Side-chain substitutions in a minibinder directed against ribosomal RNA large subunit methyltransferase H

The target was bacterial ribosomal RNA large subunit methyltransferase H, with the sequence: MKVELITVGKARSPFVEAGTHYLKMLKPLTPVEVTEVRDDAALIRTVQTARASGGNRPDAGTLVTLEAGGREMTSERWAEWLGQRRQEGKRLTFLIGGPEGLPGEVTILADQRLSLGPQTMAHQLARIVLLEQLFRASKILAGQKYHL

The starting minibinder had the sequence: NEDVSEEEKEEITQAIIPVVRSYRENRRDKEARRYMEEIDNSDDPKEILRIAKKYLRYVEKKKANQ

Structure prediction before any mutation:
């Protein structure tokens, strides 16, 4: 399973360093590739291009938007959900928008719409919160203790 | 941004990690969310560190009062 995170805007210090911390910890469990796009137009083009390359076939992978209105899951549910995506063995792509959120042209294409909390997470911290959630889920799948 | 030493970057990163790790338990607490929003909207690493420390003290005090 290839896991990607596509974000609008660049991570800045100290958020880039905090993100790198989780990416290193994820590497032996669930490697994540991060792509930063400049703006909404670039995000739309990137998502549409990736969809065209996979076509509209069922094996194109899973596209996930992170939105305040999305479904919120417990860490156990994240682990179960992630395990199911691993069994499928296809690409898994997470999208995080800029300060104004994700454009409608992208959210209409989502296979799942998930939430990290009750409001749109501010875009710098959202990257790190997602990576921490994926790390926590990956530890659960591996049967390893995650200290809080 | 360019004025932050490597030691300061590490200190800030070490403060951000527990902020993020504690997010799920505090994501519905209005005061915790205000701190998180202030951190995300700041362009000043020293201010981010100061707010992260305030957040961590708030969360610790809240936990001690339970």

All structures described here were predicted computationally, and all outcomes were calculated from their interfaces rather than measured.

In the first round, variant V20M+R27M showed a predicted loss in affinity relative to the starting design. On the binder's first helix, V20 had rested against target I128, V129 and E132. The longer methionine reached target Y22 and L125 but left V129. In the following loop, M27 still touched target P118 but, being uncharged, could not keep the salt bridge to target E72. Either substitution could have been responsible, and the starting sequence remained the working design.

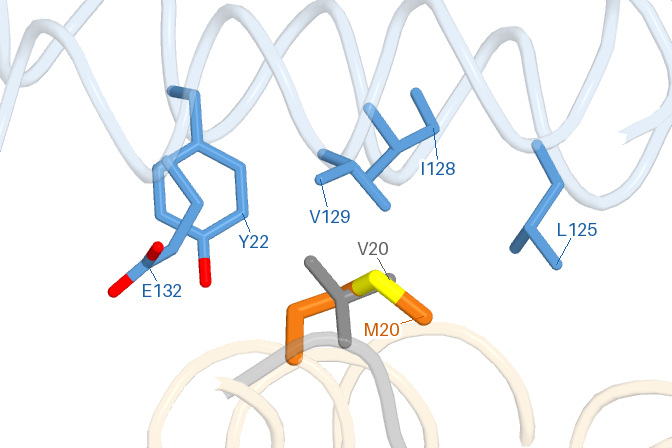
V20M beside target Y22, L125, I128, V129 and E132, with the old side chain in gray, the new one in orange and target residues in blue. The close-ups each come from a single predicted structure, whose polar contacts are dashed; a bond that most other predictions lack is treated as absent in the text.

With T13K+I16L+R24K+I39W in round 2, the modelled association deteriorated sharply. Binder T13 had touched target E17 and A18, I16 had met target A18, R24 had hydrogen-bonded to target S75 and Q133, and I39 had lain against target F15 and L125. The variant could not be placed reliably on the target, so the cause could not be traced.

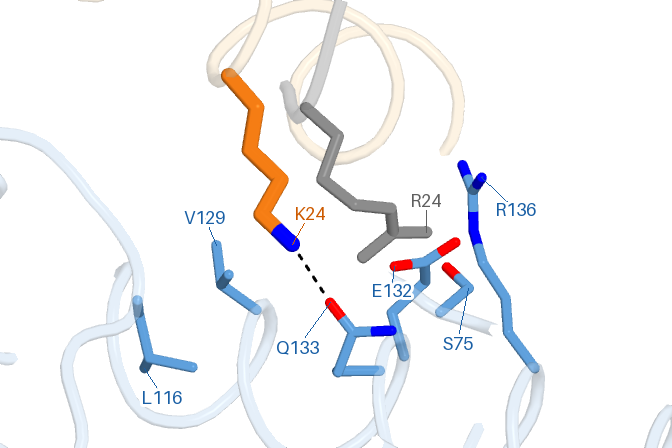
R24K with target S75, L116, V129, E132, Q133 and R136.

In round 3, the computed effect of Q14A+R24I+R27P+A52S on binding was roughly neutral, and the working design was kept. Binder positions 14 and 52 made no lasting contact. I24 gave up the arginine's hydrogen bonds but settled against target V129, E132, Q133 and R136, while P27 lost the salt bridge to target E72. New nonpolar contact, together with removal of a positive charge near target R136, may have offset these losses. Neither arginine appeared indispensable.

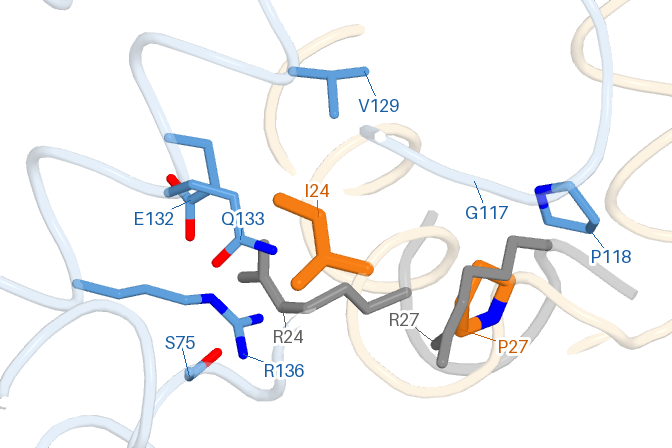
R24I and R27P with target S75, G117, P118, V129, E132, Q133 and R136.

According to the prediction, the K9L+T13I+R27K+R28H variant of round 4 bound less well than the working design. On the first helix, L9 gained contact with target E17, but I13 only grazed it and left target A18. In the loop, K27 preserved the salt bridge to target E72, whereas H28 reduced its own to a hydrogen bond. A mostly uncharged histidine is plausibly a poorer partner for glutamate, although binder I39 also lost touch with target L125.

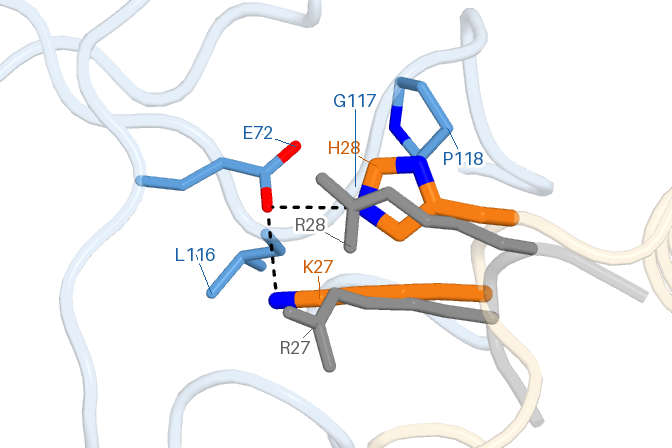
R27K and R28H with target E72, L116, G117 and P118.

Variant D40Y+S42M, in round 5, suffered a large loss in predicted affinity. D40, on the binder's second helix, had hydrogen-bonded to the backbone of target Q124 and L125. These lie at the start of a helix, where exposed amide groups suit a small, negatively charged side chain. The backbones of binder D40 and S42 had also bonded to target R12. All these bonds disappeared in a shifted pose, where Y40 met only target M121 and M42 had no stable partner.

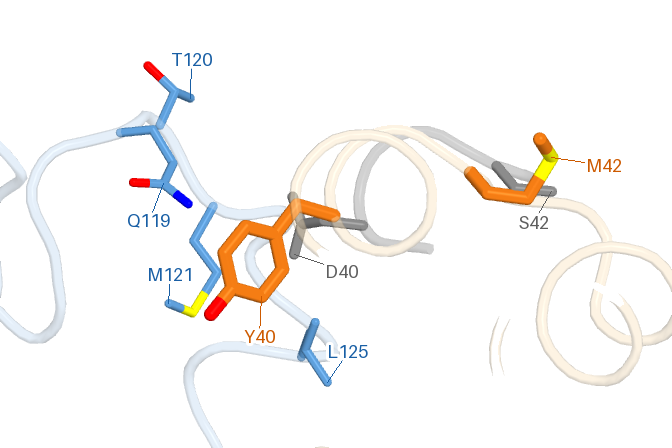
D40Y and S42M with target Q119, T120, M121 and L125, the old binder laid onto the new pose.

With R27Q+D40N in round 6, the predicted association weakened. Q27 stayed against target P118 without the salt bridge to E72. N40, though nearly the size of aspartate, lost the hydrogen bonds to target R12, Q124 and L125 and touched only A122. Since loss of the same salt bridge had been tolerated in round 3, the missing carboxylate at binder position 40 was the likelier cause.

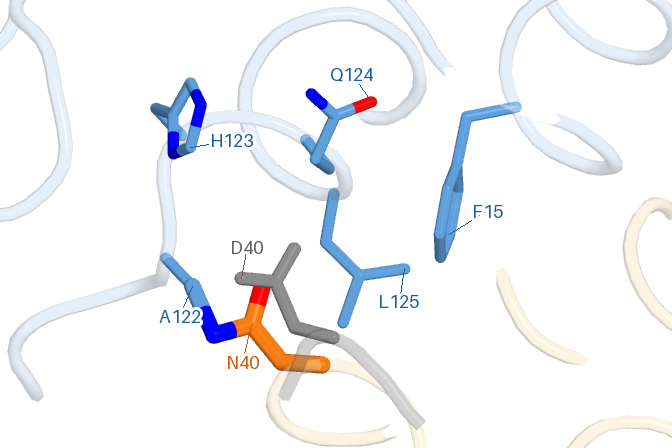
D40N with target F15, A122, H123, Q124 and L125.

The computed effect of I16V+I17V+M36A+I39A in round 7 was strongly negative. The valines kept their predecessors' contacts with target A18 and H21 and added P14 and Y22. On the second helix, however, A36 only brushed target L125, which methionine had covered, and A39 reached neither target F15 nor L125. The alanines were probably too short to bury this hydrophobic patch.

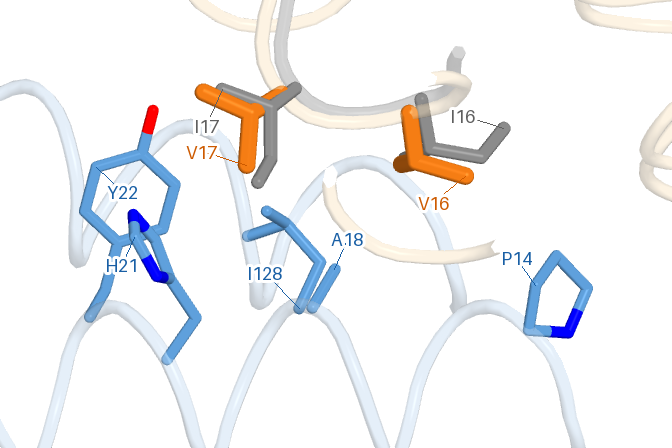
I17V and I16V with target P14, A18, H21, Y22 and I128.

In round 8, the E37R+P45Y variant was predicted to bind better than the working design, and it took that design's place. Neither position, on the binder's second and third helices respectively, touched the target consistently before or after, and binder Y23 lost its contact with target M121. The contacts therefore did not explain the gain.

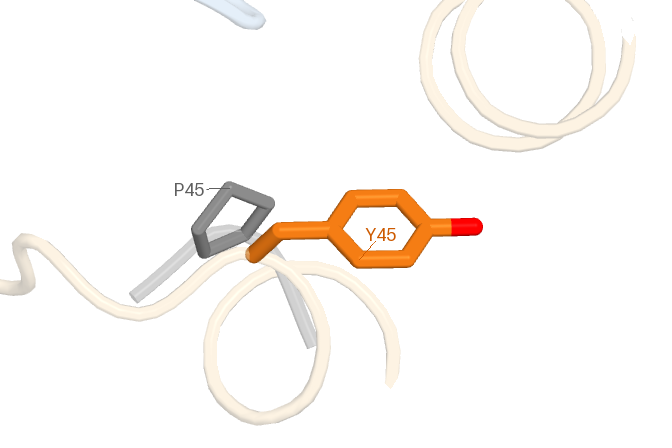
P45Y, with no target residue close enough to be drawn.

Variant R37H+I39V, in round 9, lost predicted affinity against the new working design. H37 made only glancing contact with target Q119. V39, a carbon shorter than isoleucine, held target F15 but no longer reached L125, and binder I16 and I48 lost touch with target A18 and F15 respectively. As in round 7, reduced hydrophobic coverage was a plausible explanation.

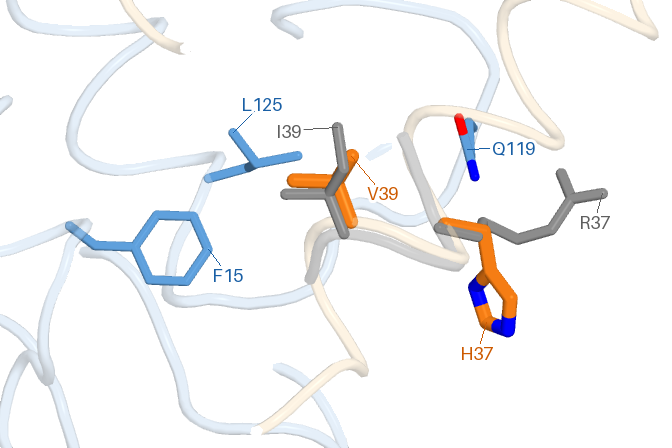
I39V and R37H with target F15, Q119 and L125.

With I16M+S22A+M36L+I48F in round 10, the modelled association improved, and all four substitutions were carried forward. Where I16 had touched only target A18, the longer, flexible methionine spread across P14, F15 and A18. L36 retained target L125 and added Q119. F48, on the third helix, kept target P14 but not F15, and A22 gave up a marginal contact with target L148. Fuller coverage of the nonpolar surface may have helped, but no substitution could be credited alone.

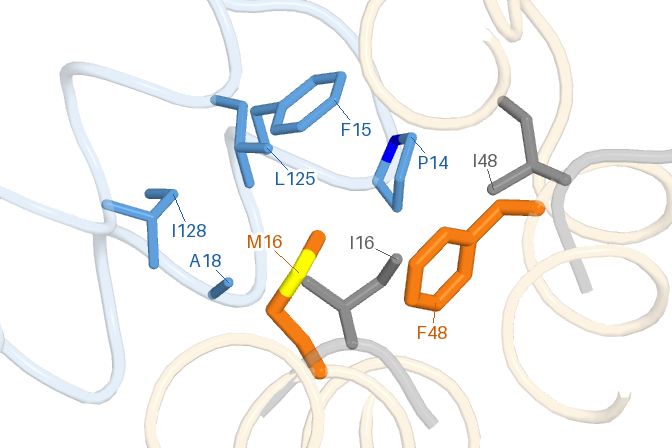
I16M and I48F with target P14, F15, A18, L125 and I128.

In round 11, I17L+V20A+R28A+R37K had a negative effect on computed binding. L17 kept target H21 and exchanged L148 for Y22, while K37, like the arginine, scarcely met target Q119. A20 withdrew from target I128 and V129, and A28 abolished a salt bridge to target E72. Both alanines thus removed suitable partners, one from a hydrophobic surface and one from a charge, and either could have mattered.

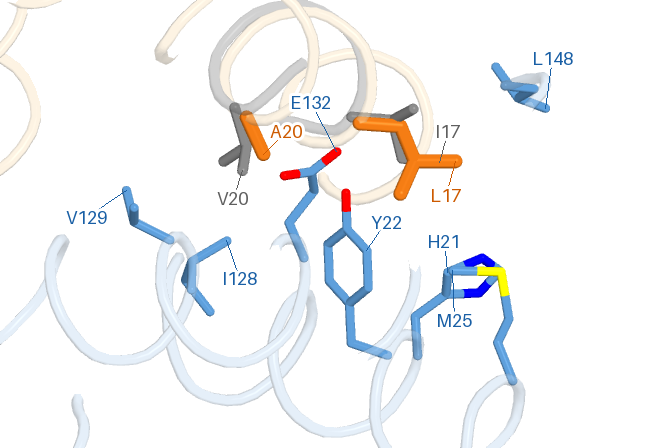
V20A and I17L with target H21, Y22, M25, I128, V129, E132 and L148.

According to the prediction, the M16Y+R21L+R28I+D43K variant of round 12 bound far worse than the working design. Binder M16 had covered target P14, F15 and A18, R21 had lain along target Y146 and L148, R28 had paired with target E72, and D43 had skirted target R12 and S13. No dependable binding arrangement emerged, leaving the individual contributions unknown.

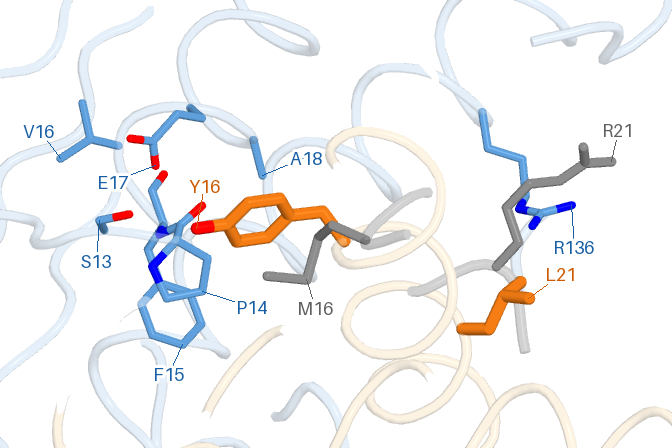
M16Y and R21L with target S13, P14, F15, V16, E17, A18 and R136, the variant laid onto the earlier design's pose.

Variant I17W+R24Y+R33Y+L36F, in round 13, showed a large predicted loss in affinity. W17 traded target L148 for Y22, and Y24 hydrogen-bonded to target M73 and W78 in place of S75 and Q133. On the second helix, Y33 shifted from target P118 toward T120, while F36 kept target L125 and reached A122 and V129. Binder R21 and Y23 lost contact with target Y146 and Q119 respectively. The aromatic rings found partners, but their combined bulk may have disturbed the fit.

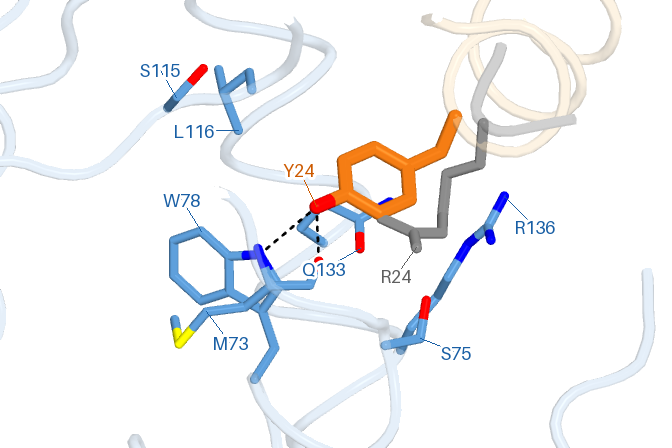
R24Y with target M73, S75, W78, S115, L116, Q133 and R136.

With R27S+R33E+D40P+D43Y in round 14, the predicted association fell steeply. S27 lost the salt bridge to target E72, and E33 lost its backbone hydrogen bond to target Q119. P40, which has no carboxylate and tends to disrupt helices, forfeited all the aspartate's hydrogen bonds and only grazed target F15. In the altered pose, binder Y43 bonded to target R12, evidently without compensating. The result again pointed to position 40.

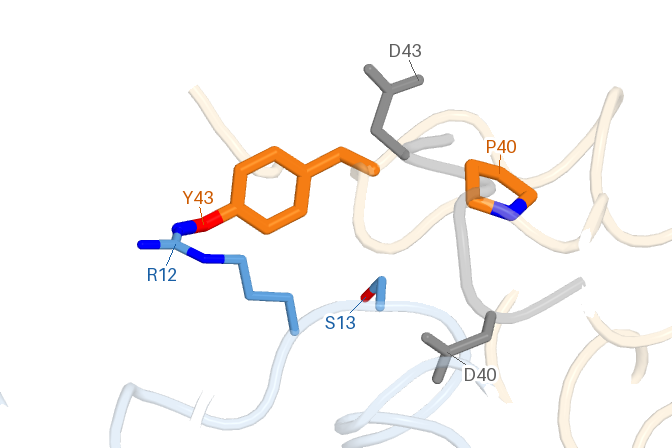
D40P and D43Y with target R12 and S13, the old binder laid onto the new pose.

The computed effect of K9F+D43Y in round 15 was negative. F9 retained the lysine's contact with target E17 and added T20, while Y43 had no persistent partner. Removing a positive charge beside a glutamate may have been unfavorable, although no salt bridge had been modelled there, and binder R24 also lost its hydrogen bond to target S75.

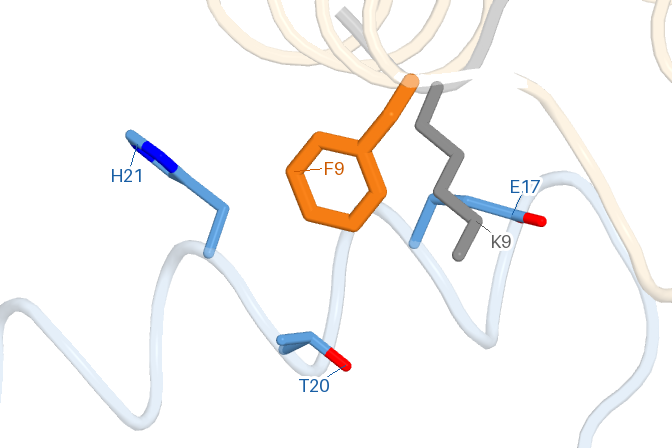
K9F with target E17, T20 and H21.

In round 16, the R33N+D43Y variant was predicted to bind about as well as the working design, which was retained. N33 stayed against target P118 and hydrogen-bonded to Q119, much as the arginine had done through its backbone. Y43 again made no lasting contact. Its apparent tolerance here suggested, without proving, that K9F had caused the preceding loss.

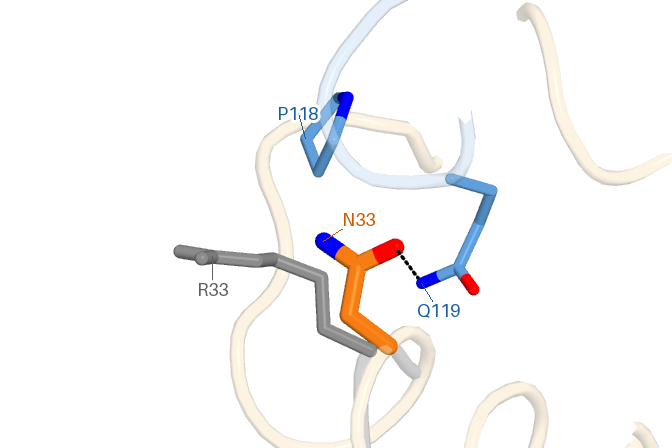
R33N with target P118 and Q119.

Variant R21K+F48Q, in round 17, showed a loss in predicted affinity. K21 preserved the contacts with target Y146 and L148 and added a hydrogen bond to the backbone of H147. Q48 still met target P14 and bonded to the backbone of S13. However, binder M16, V20 and Y23 lost contact with target A18, V129 and Q119 respectively. The new polar bonds apparently did not repay the looser packing.

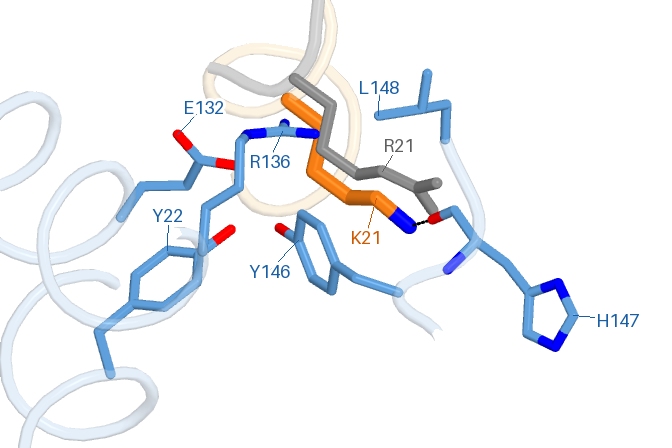
R21K with target Y22, E132, R136, Y146, H147 and L148.

The best design overall was therefore that of round 10, carrying I16M+S22A+M36L+E37R+P45Y+I48F. It was predicted to bind far better than the starting design, through a confidently modelled interface.

Its sequence was: NEDVSEEEKEEITQAMIPVVRAYRENRRDKEARRYLREIDNSDDYKEFLRIAKKYLRYVEKKKANQ

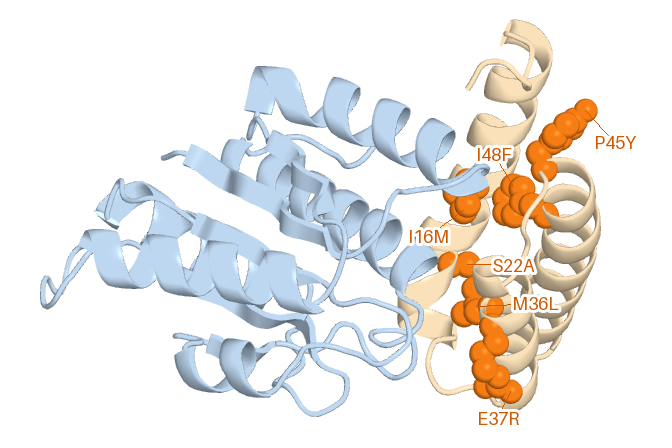
The whole final complex, with the target in pale blue, the binder in pale orange and side chains that differ from the start as orange spheres.

Because substitutions were always made in groups, the preferences of this target remain inferences. The predictions favor a hydrophobic binder face, with M16, I39 and F48 over target P14, F15 and A18, I17 against target H21, V20 against target I128 and V129, and L36 against target L125. Around it, they most consistently favor aspartate at binder position 40, whose bonds to the backbone of target Q124 and L125 were matched by none of asparagine, tyrosine or proline. They also favor keeping binder R28 opposite target E72, R21 along target Y146 and L148, and K9 near target E17. Binder Y23, which bonded to the backbone of target L116 and Q119, was never varied, while positions 24, 27, 33 and 43 tolerated some replacements. The predictions disfavor shortening the hydrophobic side chains at binder positions 20, 36 and 39, introducing several aromatic rings into the interface at once, and giving up the carboxylate at position 40.